Side-chain replacements in an antibody Fv directed at a sugar epimerase

The target is dTDP-4-dehydrorhamnose 3,5-epimerase from Spirochaetales.

Target sequence: MPFTFTPGPLAGLVLIEPRRFPDGRGWFQEGYKRSDFVQAGIRENFVQDNLSRSSKGTLRGLHFQKGASAQGKLVSVLAGAVWDVAVDIRPDSPTKGQWFGVELTADLPRLFYIPPGFAHGFVALQDDTLYNYKCTAEYHKASEGGIVWNDLTLAIKWPLTEVQVSDKDGVLPTWKEFWS

Starting Fv, numbered sequentially along each chain: VH: DVQLQESGPSLVKPSQTLSLTCSVTGDSDTDSAWSWIRKFPGNRLEYMGYVLIDGKTKYNPSLKSRISITRDTSKNQYYLDLNSVTTEDTATYYCANMADIYWGQGTLVTVSA VL: DIVLTQSPATLSVTPGNSVSLSCRASQSIGNQLHWYQQKSHESPRLLIKFASQRLSGIPSRFSGSGSGTDFTLSINSVETEDFGMYFCQQRYNKPFTFGGGTKLEIK

Backbone model:
């Protein structure tokens, strides 16, 4: 089995453990295989891959796209580690406003699938963290939305007290402002 | 390379509306929030409020009944209106972006009869 | 609102000596604190963001430290161009607030 799929605690989230094949030169791993993902219920096509390199404490999010451009995301860490967060923003969800955070590292390979309808962010736990995510819709600037990372209603428990956010991310709406 | 310039009257009578314009030139991130800050005599700074790209505003609660911040994207201008001013509103007024990198030069507004 | 208390209000120093300026927050703000310099007849200038990150072009004699509620701006070997006002600002919660300032003046 090249992948093990485990449902996350909020409906639609999936944790994915790829099988890694070590040998004396290093290791090999399948990073994504459409047939296995479709069989596990992840049926969307991934149409854009994004990569970033971040220093420790870099916090990006919480981001989403609205409407027809809404994105599912498949997150992996190629080097370093992150604390990766998904917030349920689906209007009719019984878990609306709840969040789930998970540590993803390059050394313990695990992927995180976040379906459309979640706001997404992460904080880099190490310098030189290489972060990859596949998106089910392309970037669409007019559809961008977000919720501020330190919102008091969501009360996300970030594992670092010293973080760096972009100016844009620092002034995103609160949870209450987003729904008003 | 972004430049901000405040303009408006330097003298306003009590009970009138103080109206200022911030003109922005150069390359800028159009997704930035733009803000107004004032510095009173005695060097106290007060963050007055901001306007987001989508037009939503956030005002300092101490000013919320008197303040309006608006934008005209076609002119790349941002406006401050402060109603019912008193001599306590005498200050140097700055516009700035939320990145804290680009500030206007400031304009002194005196409120006196 | 989060209140920032700066001390001392005025600090007199001979050029070449080192100083530390204090900023204390009324609640924990993590590292979400910026330091500004304002010289006479100039706009505020951002020196340090996120408590300790010096902006490009700011001399290395400026450094910031602290987290939570207690923050310090240090100036090693003060130069004559350093005299002026220094403000801290928190960006943890809206409205963003400033400290009352410290005036650094020649002794």
């Amino acid at each position: 089995m090249p992948f093990t799929f485990t449902p996350g605690p909020l409906a639609g989230l999936v944790l994915i453990e790829p099988r890694r094949f070590p040998d004396g030169r290093g290791w090999f791993q399948e990073g994504y295989k459409r047939s296995d993902f479709v069989q596990a219920g992840i049926r969307e096509n991934f149409v854009q891959d994004n990569l970033s390199r971040s220093s420790k404490g870099t916090l990006r999010g919480l981001h989403f796209q609205k409407g027809a451009s809404a994105q599912g995301k498949l997150v992996s860490v190629l080097a370093g580690a992150v604390w990766d967060v998904a917030v349920d923003i689906r209007p009719d969800s019984p878990t609306k406003g709840q969040w789930f955070g998970v540590e993803l590292t390059a050394d313990l390979p695990r992927l995180f699938y976040i379906p459309p309808g979640f706001a997404h962010g992460f904080v880099a736990l190490q310098d030189d963290t290489l972060y990859n995510y596949k998106c089910t819709a392309e970037y669409h600037k007019a559809s961008e939305g977000g919720i501020v990372w330190n919102d008091l209603t969501l009360a996300i428990k970030w594992p670092l007290t010293e973080v760096q956010v972009s100016d844009k991310d620092g002034v995103l709406p609160t949870w209450k402002e987003f729904w008003s | 390379d972004v430049q901000l310039q405040e303009s408006g009257p330097s003298l306003v009578k009590p009970s009138q509306t103080l109206s200022l314009t911030c003109s922005v030139t150069g390359d800028s991130d159009t997704d930035s929030a733009w803000s107004w800050i004032r510095k009173f005599p005695g060097n106290r700074l007060e963050y007055m409020g901001y306007v987001l790209i989508d037009g939503k505003t956030k005002y300092n609660p101490s000013l919320k009944s008197r303040i309006s911040i608006t934008r005209d994207t076609s002119k790349n201008q941002y406006y401050l209106d402060l109603n019912s001013v008193t001599t306590e509103d005498t200050a140097t007024y700055y516009c700035a972006n939320m990145a804290d990198i680009y500030w206007g030069q400031g304009t002194l507004v005196t409120v006196s009869a | 609102d989060i209140v920032l208390t700066q001390s001392p209000a005025t600090l007199s120093v001979t050029p070449g000596n080192s100083v530390s300026l204090s900023c204390r927050a009324s609640q924990s703000i993590g590292n979400q604190l910026h330091w500004y310099q304002q010289k006479s007849h100039e706009s505020p200038r951002l020196l340090i963001k996120f408590a300790s990150q010096r902006l490009s072009g700011i001399p290395s004699r400026f450094s910031g430290s602290g987290s939570g509620t207690d923050f310090t701006l240090s100036i090693n070997s003060v130069e004559t161009e350093d005299f002026g006002m220094y403000f801290c600002q928190q960006r943890y919660n809206k409205p963003f607030t400033f400290g009352g300032g410290t005036k650094l003046e020649i002794k």

Nothing here has been assayed, and all structures and effects on binding are model predictions.

The first mutant combines VH A33V and L52Y with VL G30N and F96Y. VH A33 has no steady contact, VH L52 and VL G30 graze target V171 and T161 respectively, and VL F96 packs against V171. The set is predicted to be strongly affinity-reducing, so the starting design remains the incumbent. No reliable pose emerges. All four side chains grow, so crowding is possible, but none can be singled out.

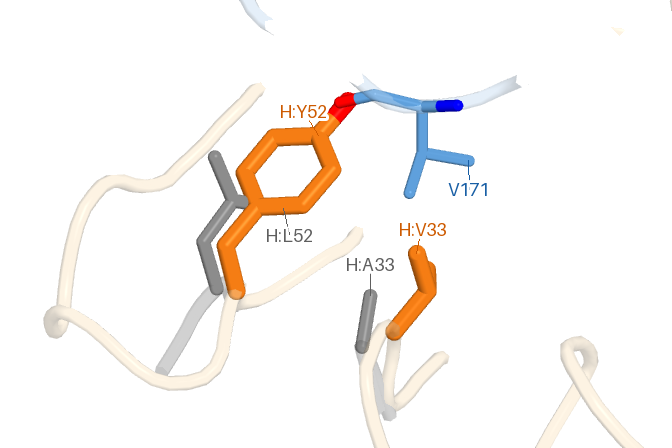
VH L52Y and A33V near target V171, overlaid on the earlier pose, with old side chains gray, new ones orange and target residues blue. The close-ups each come from a single predicted structure, whose polar contacts are dashed; the description keeps to bonds found in a majority of the models.

VL Q32G removes a CDR-L1 side chain from a residue that packs on target W149 and hydrogen-bonds to the V163 backbone. With it in place, the binder is predicted to underperform the incumbent by a wide margin. Its position on the target becomes uncertain. Glutamine offers both packing surface and a hydrogen-bonding amide, and probably ties together these two stretches of target loop.

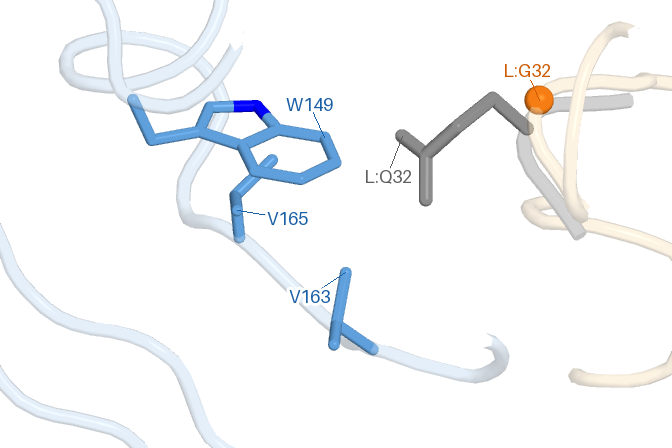
VL Q32G with target W149, V163 and V165, overlaid on the earlier pose.

VH A33V and A99M enlarge two alanines, A33 in CDR-H1 without a steady contact and A99 in CDR-H3 against target D167. Predicted affinity stands far above that of the incumbent, and both replacements are carried forward. VH V33 now packs on target D167 and V171, and VH M99 keeps the D167 contact. The larger nonpolar groups probably fill space beside this target helix, although their shares cannot be separated. The gain comes despite VH K56 moving close to the like-charged target K66.

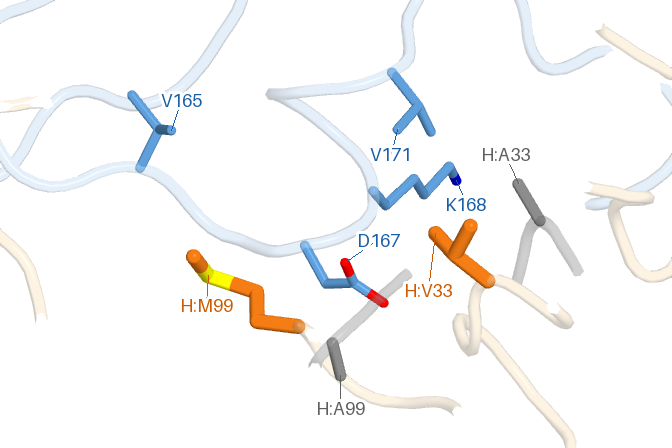
VH A33V and A99M with target V165, D167, K168 and V171.

VL K94Q replaces a CDR-L3 lysine that forms a salt bridge with target E177, hydrogen-bonds to the V171 and L172 backbone, and packs on V171. When it is introduced, predicted binding holds roughly steady, and the incumbent is retained. The glutamine only brushes target G170 and V171, while VH K58 gains packing on E177. The lysine's polar contacts may be worth little more than the water they displace.

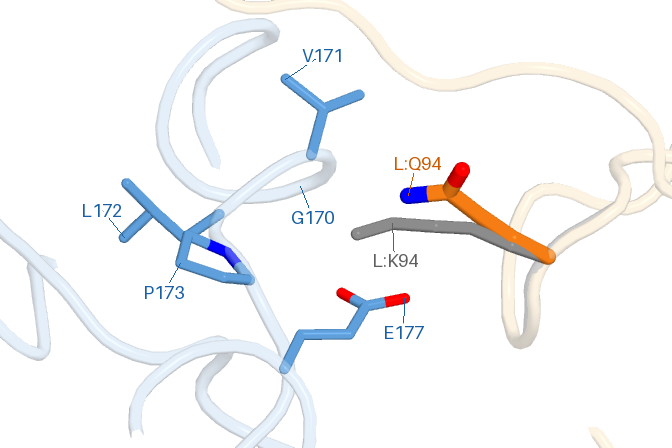
VL K94Q with target G170, V171, L172 and E177.

VH V33G and VL Y92E alter a valine resting on target D167 and V171, and a CDR-L3 tyrosine that packs on target W149 and N150 and hydrogen-bonds to N150 through its backbone. The model says the pair greatly weakens the interface, and it is discarded. No dependable pose is found. Both replacements remove packing surface, so either could be responsible.

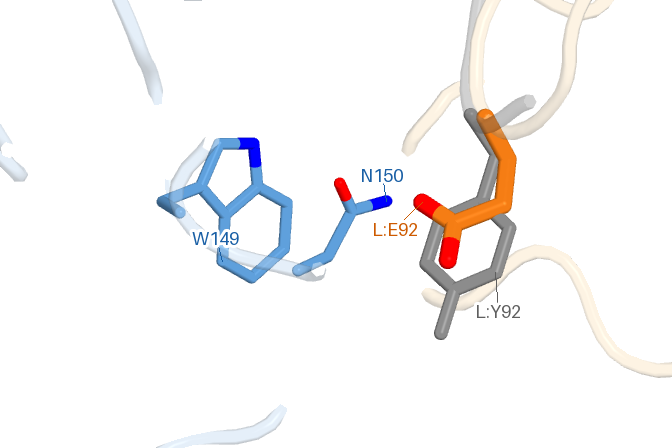
VL Y92E with target W149 and N150, overlaid on the earlier pose.

VH Y50W and VL N31Q change two residues that hydrogen-bond to the target backbone. VH Y50 bonds to and packs on V171, while VL N31 bonds to V163 and packs on E162. The pair is predicted to be strongly affinity-reducing and is dropped. The complex cannot be modelled with confidence. Backbone hydrogen bonds demand close geometry, which either the loss of the tyrosine hydroxyl or the lengthened amide might upset.

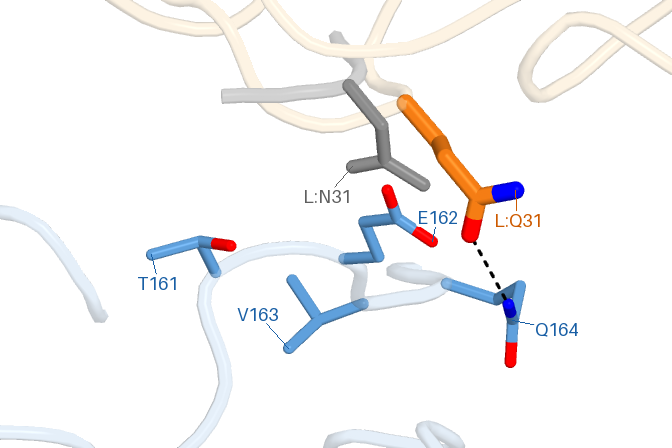
VL N31Q with target T161, E162, V163 and Q164.

VL G30Q adds a side chain at a CDR-L1 position that only grazes target T161. With it in place, the binder is predicted to outperform the incumbent, and the replacement is kept. The glutamine packs on T161. It probably extends the contact along the loop already held by VL N31 and Q32, with an uncharged polar group that suits threonine.

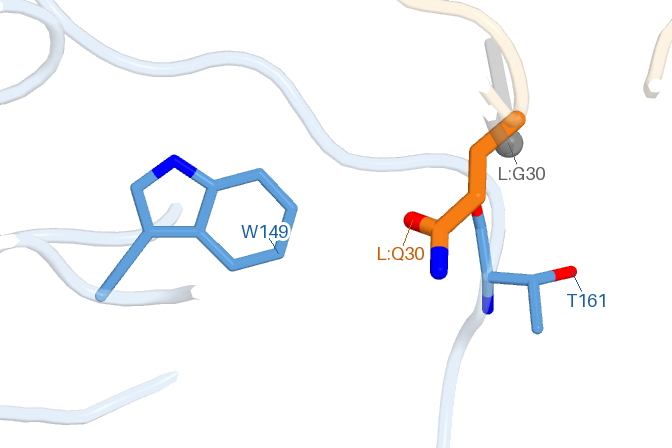
VL G30Q with target W149 and T161.

VH K58G accompanies VL N93Y, K94Q and F96Y in the next mutant. Both lysines form salt bridges with target E177, and VL K94 also engages V171 and L172. VL N93 brushes target N150, and VL F96 packs on V171. Computed affinity stands above that of the incumbent, and all four replacements are carried forward.

VL Y93 packs on target N150 and L152, while VL Y96 keeps the V171 contact and adds a hydrogen bond to the G170 backbone. VH G58 has no steady contact, and VL Q94 only skims V171. The tyrosines plausibly supply the gain, one through a broader surface and the other through its hydroxyl, though neither is tested alone. Both salt bridges to E177 appear dispensable in this setting.

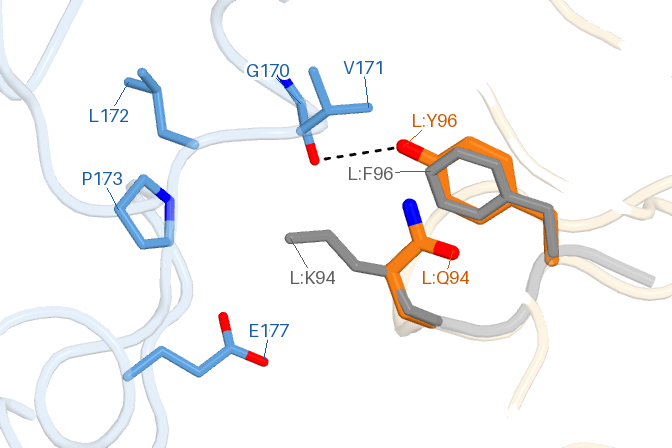
VL K94Q and F96Y with target G170, V171, L172 and E177.

VL N31R, F50M, Y93A and Y96M change four contacting residues. N31 holds target E162 and V163, F50 in CDR-L2 lies on target Q164 and V165, Y93 covers target N150 and L152, and Y96 engages target G170 and V171. When the set is introduced, predicted binding declines sharply, and the incumbent stands. No convincing pose remains. Losing three aromatic rings and a short amide together may dismantle too much of the VL contact surface.

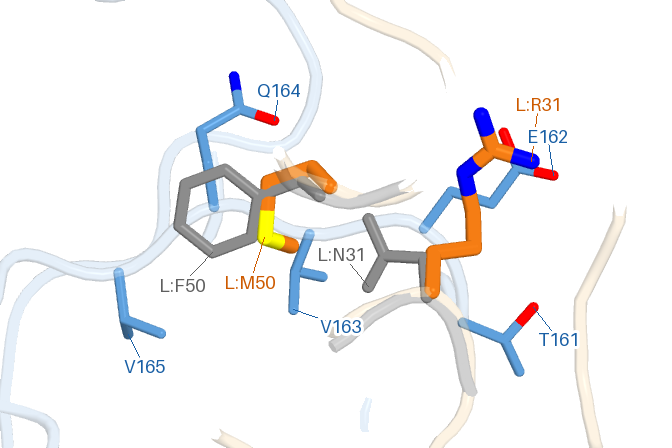
VL F50M and N31R with the target loop from T161 to V165, overlaid on the earlier pose.

VH V33I and VL F50L replace the valine against target D167 and the phenylalanine against target Q164 and V165. The model says they greatly weaken the interface, and neither is kept. VH I33 still packs on D167, but VL L50 reaches only Q164. Elsewhere, VH D31 loses a salt bridge with target K168, VH M99 leaves D167, and VL Q32 leaves W149. These scattered losses suggest that a modest change in shape, at either position, shifts how the whole Fv sits.

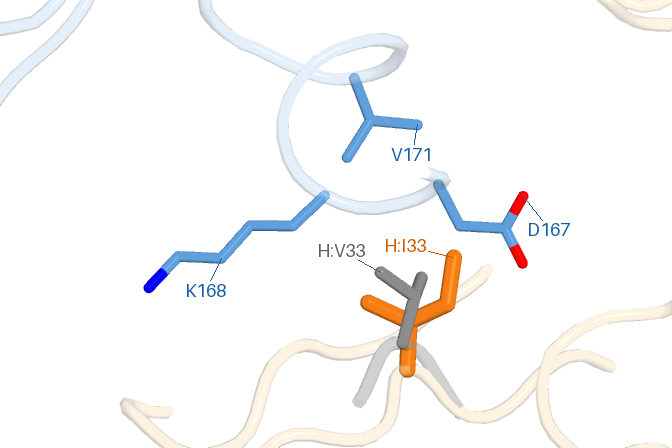
VH V33I with target D167, K168 and V171.

VL Q30E and Q94M replace two glutamines, one packed on target T161 and the other in light contact with target V171. The pair is predicted to be strongly affinity-reducing and is set aside. The model finds no trustworthy pose. A negative charge at VL 30 might be repelled by target E162, next to T161, but the contacts do not establish a cause and the methionine may contribute.

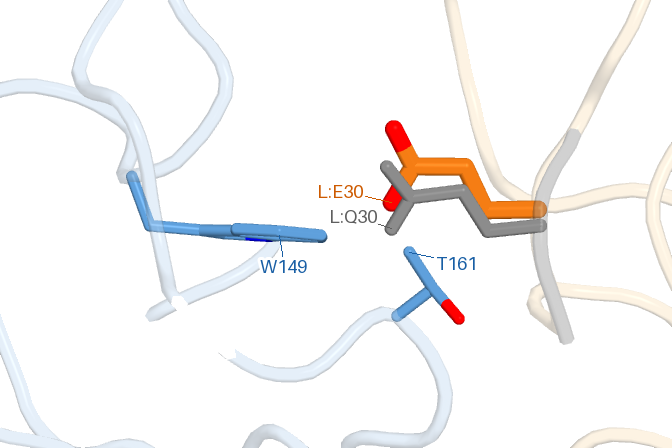
VL Q30E with target W149 and T161, overlaid on the earlier pose.

VH M99A and VL Q30G, Y93N and Y96F restore four starting residues. They remove the side chains that pack on target D167, T161, N150 with L152, and V171, respectively. With them in place, the binder is predicted to fall far short of the incumbent, which is retained. VL G30 and N93 merely brush the target, and VL F96 packs on V171 without the G170 hydrogen bond. A backbone hydrogen bond from VH A99 to D167 and new packing of VL Q53 on target Q164 do not compensate. This supports the value of the four larger residues as a group.

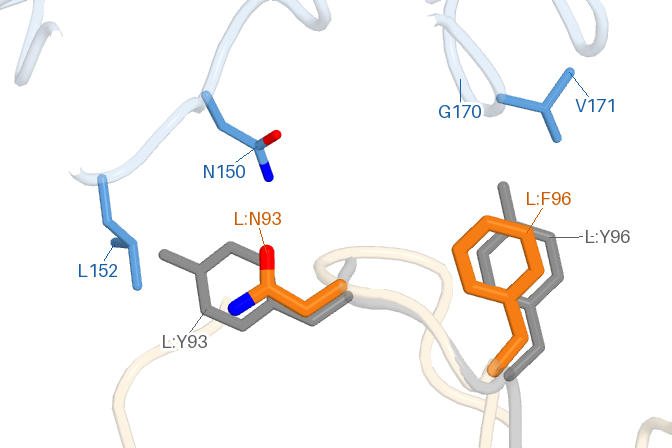
VL Y96F and Y93N with target N150, L152, G170 and V171.

VL F50L and Y92I put branched aliphatic side chains in place of the rings on target Q164 and V165 and on target W149 and N150. Predicted affinity stands far below that of the incumbent, and the mutant is discarded. Its pose is unresolved. Hydrophobicity alone seems insufficient at one or both sites, perhaps because flat rings cover these loops better.

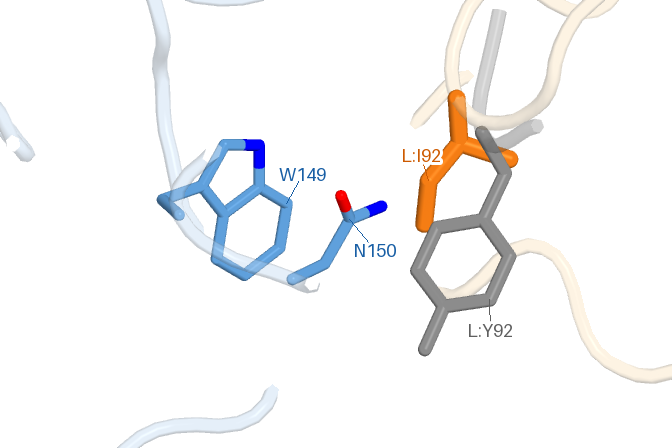
VL Y92I with target W149 and N150.

VL Y92E, on its own, replaces the tyrosine packed on target W149 and N150. When it is introduced, predicted binding declines steeply, and the incumbent is unchanged. No credible pose is obtained. Glutamate could in principle keep the backbone hydrogen bond to N150, so the likelier cause is the exchange of a ring for a charge beside tryptophan. This replacement could also suffice to explain the earlier result with VH V33G.

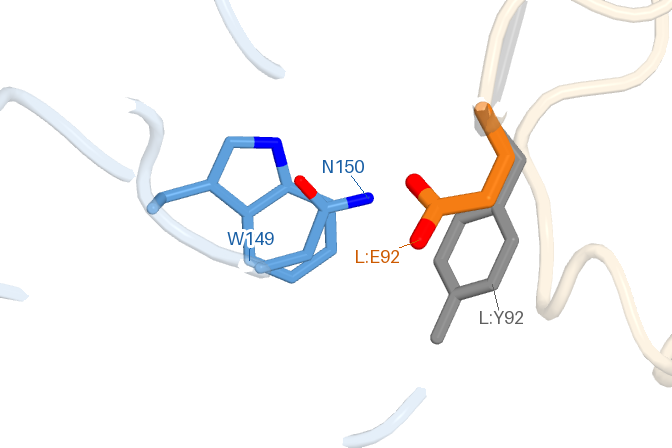
VL Y92E with target W149 and N150, overlaid on the earlier pose.

VH M98E is combined with VL N31V, F50E and Y96L. VH M98 lightly touches target D167 and V171, VL N31 holds E162 and V163, VL F50 covers Q164 and V165, and VL Y96 engages G170 and V171. The model says the set severely weakens the interface, and it is not kept. The Fv cannot be placed reliably. Possible causes include added negative charge near D167, two lost rings, and the removal of side chains able to hydrogen-bond to the target backbone.

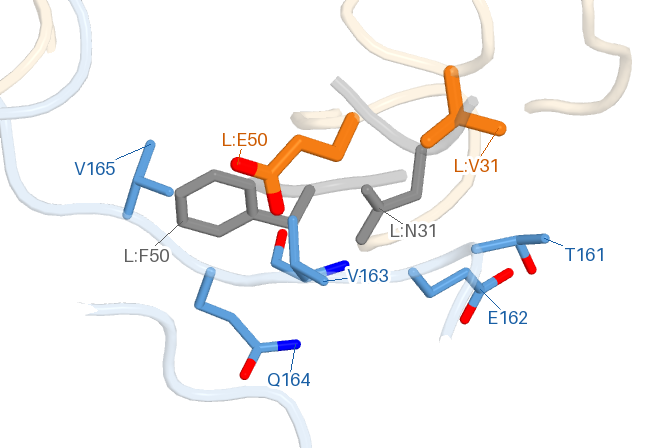
VL F50E and N31V with the target loop from T161 to V165.

The best design overall carries VH A33V, K58G and A99M with VL G30Q, N93Y, K94Q and F96Y. It is predicted to bind far better than the starting Fv, through a confidently modelled interface.

Final sequence: VH: DVQLQESGPSLVKPSQTLSLTCSVTGDSDTDSVWSWIRKFPGNRLEYMGYVLIDGKTGYNPSLKSRISITRDTSKNQYYLDLNSVTTEDTATYYCANMMDIYWGQGTLVTVSA VL: DIVLTQSPATLSVTPGNSVSLSCRASQSIQNQLHWYQQKSHESPRLLIKFASQRLSGIPSRFSGSGSGTDFTLSINSVETEDFGMYFCQQRYYQPYTFGGGTKLEIK

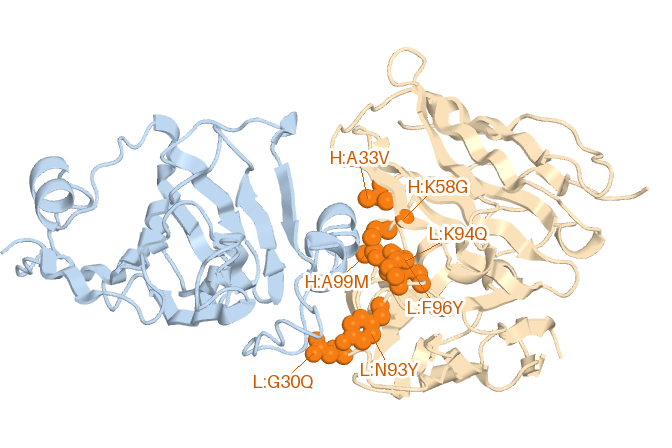
The final complex, with the target pale blue, the binder pale orange and side chains that differ from the start shown as orange spheres.

The predictions favor a binder that grips three neighboring parts of this target. At target W149, N150 and L152, they favor tyrosines at VL 92 and 93. Along the loop from target T161 to V165, they favor neutral amides at VL Q30, N31 and Q32, the latter two bonding to the V163 backbone, and a ring at VL F50. Around the helical target residues D167 to V171, they favor nonpolar packing from VH V33 and M99, with VH Y50 and VL Y96 bonding to the backbone. Single replacements support VL Q30, Q32 and Y92, whereas the other preferences rest on combined changes.

Salt bridges from VH D31 to target K141 and K168, and from VL R91 to target D167, are present in the final model but untested, and those to target E177 appear optional. The predictions argue against stripping the VL 32 side chain or placing glutamate at VL 92. More tentatively, they disfavor acids at VL 30, VL 50 or VH 98, aliphatic substitutes for the contacting rings, and any reshaping of VL N31 or VH V33.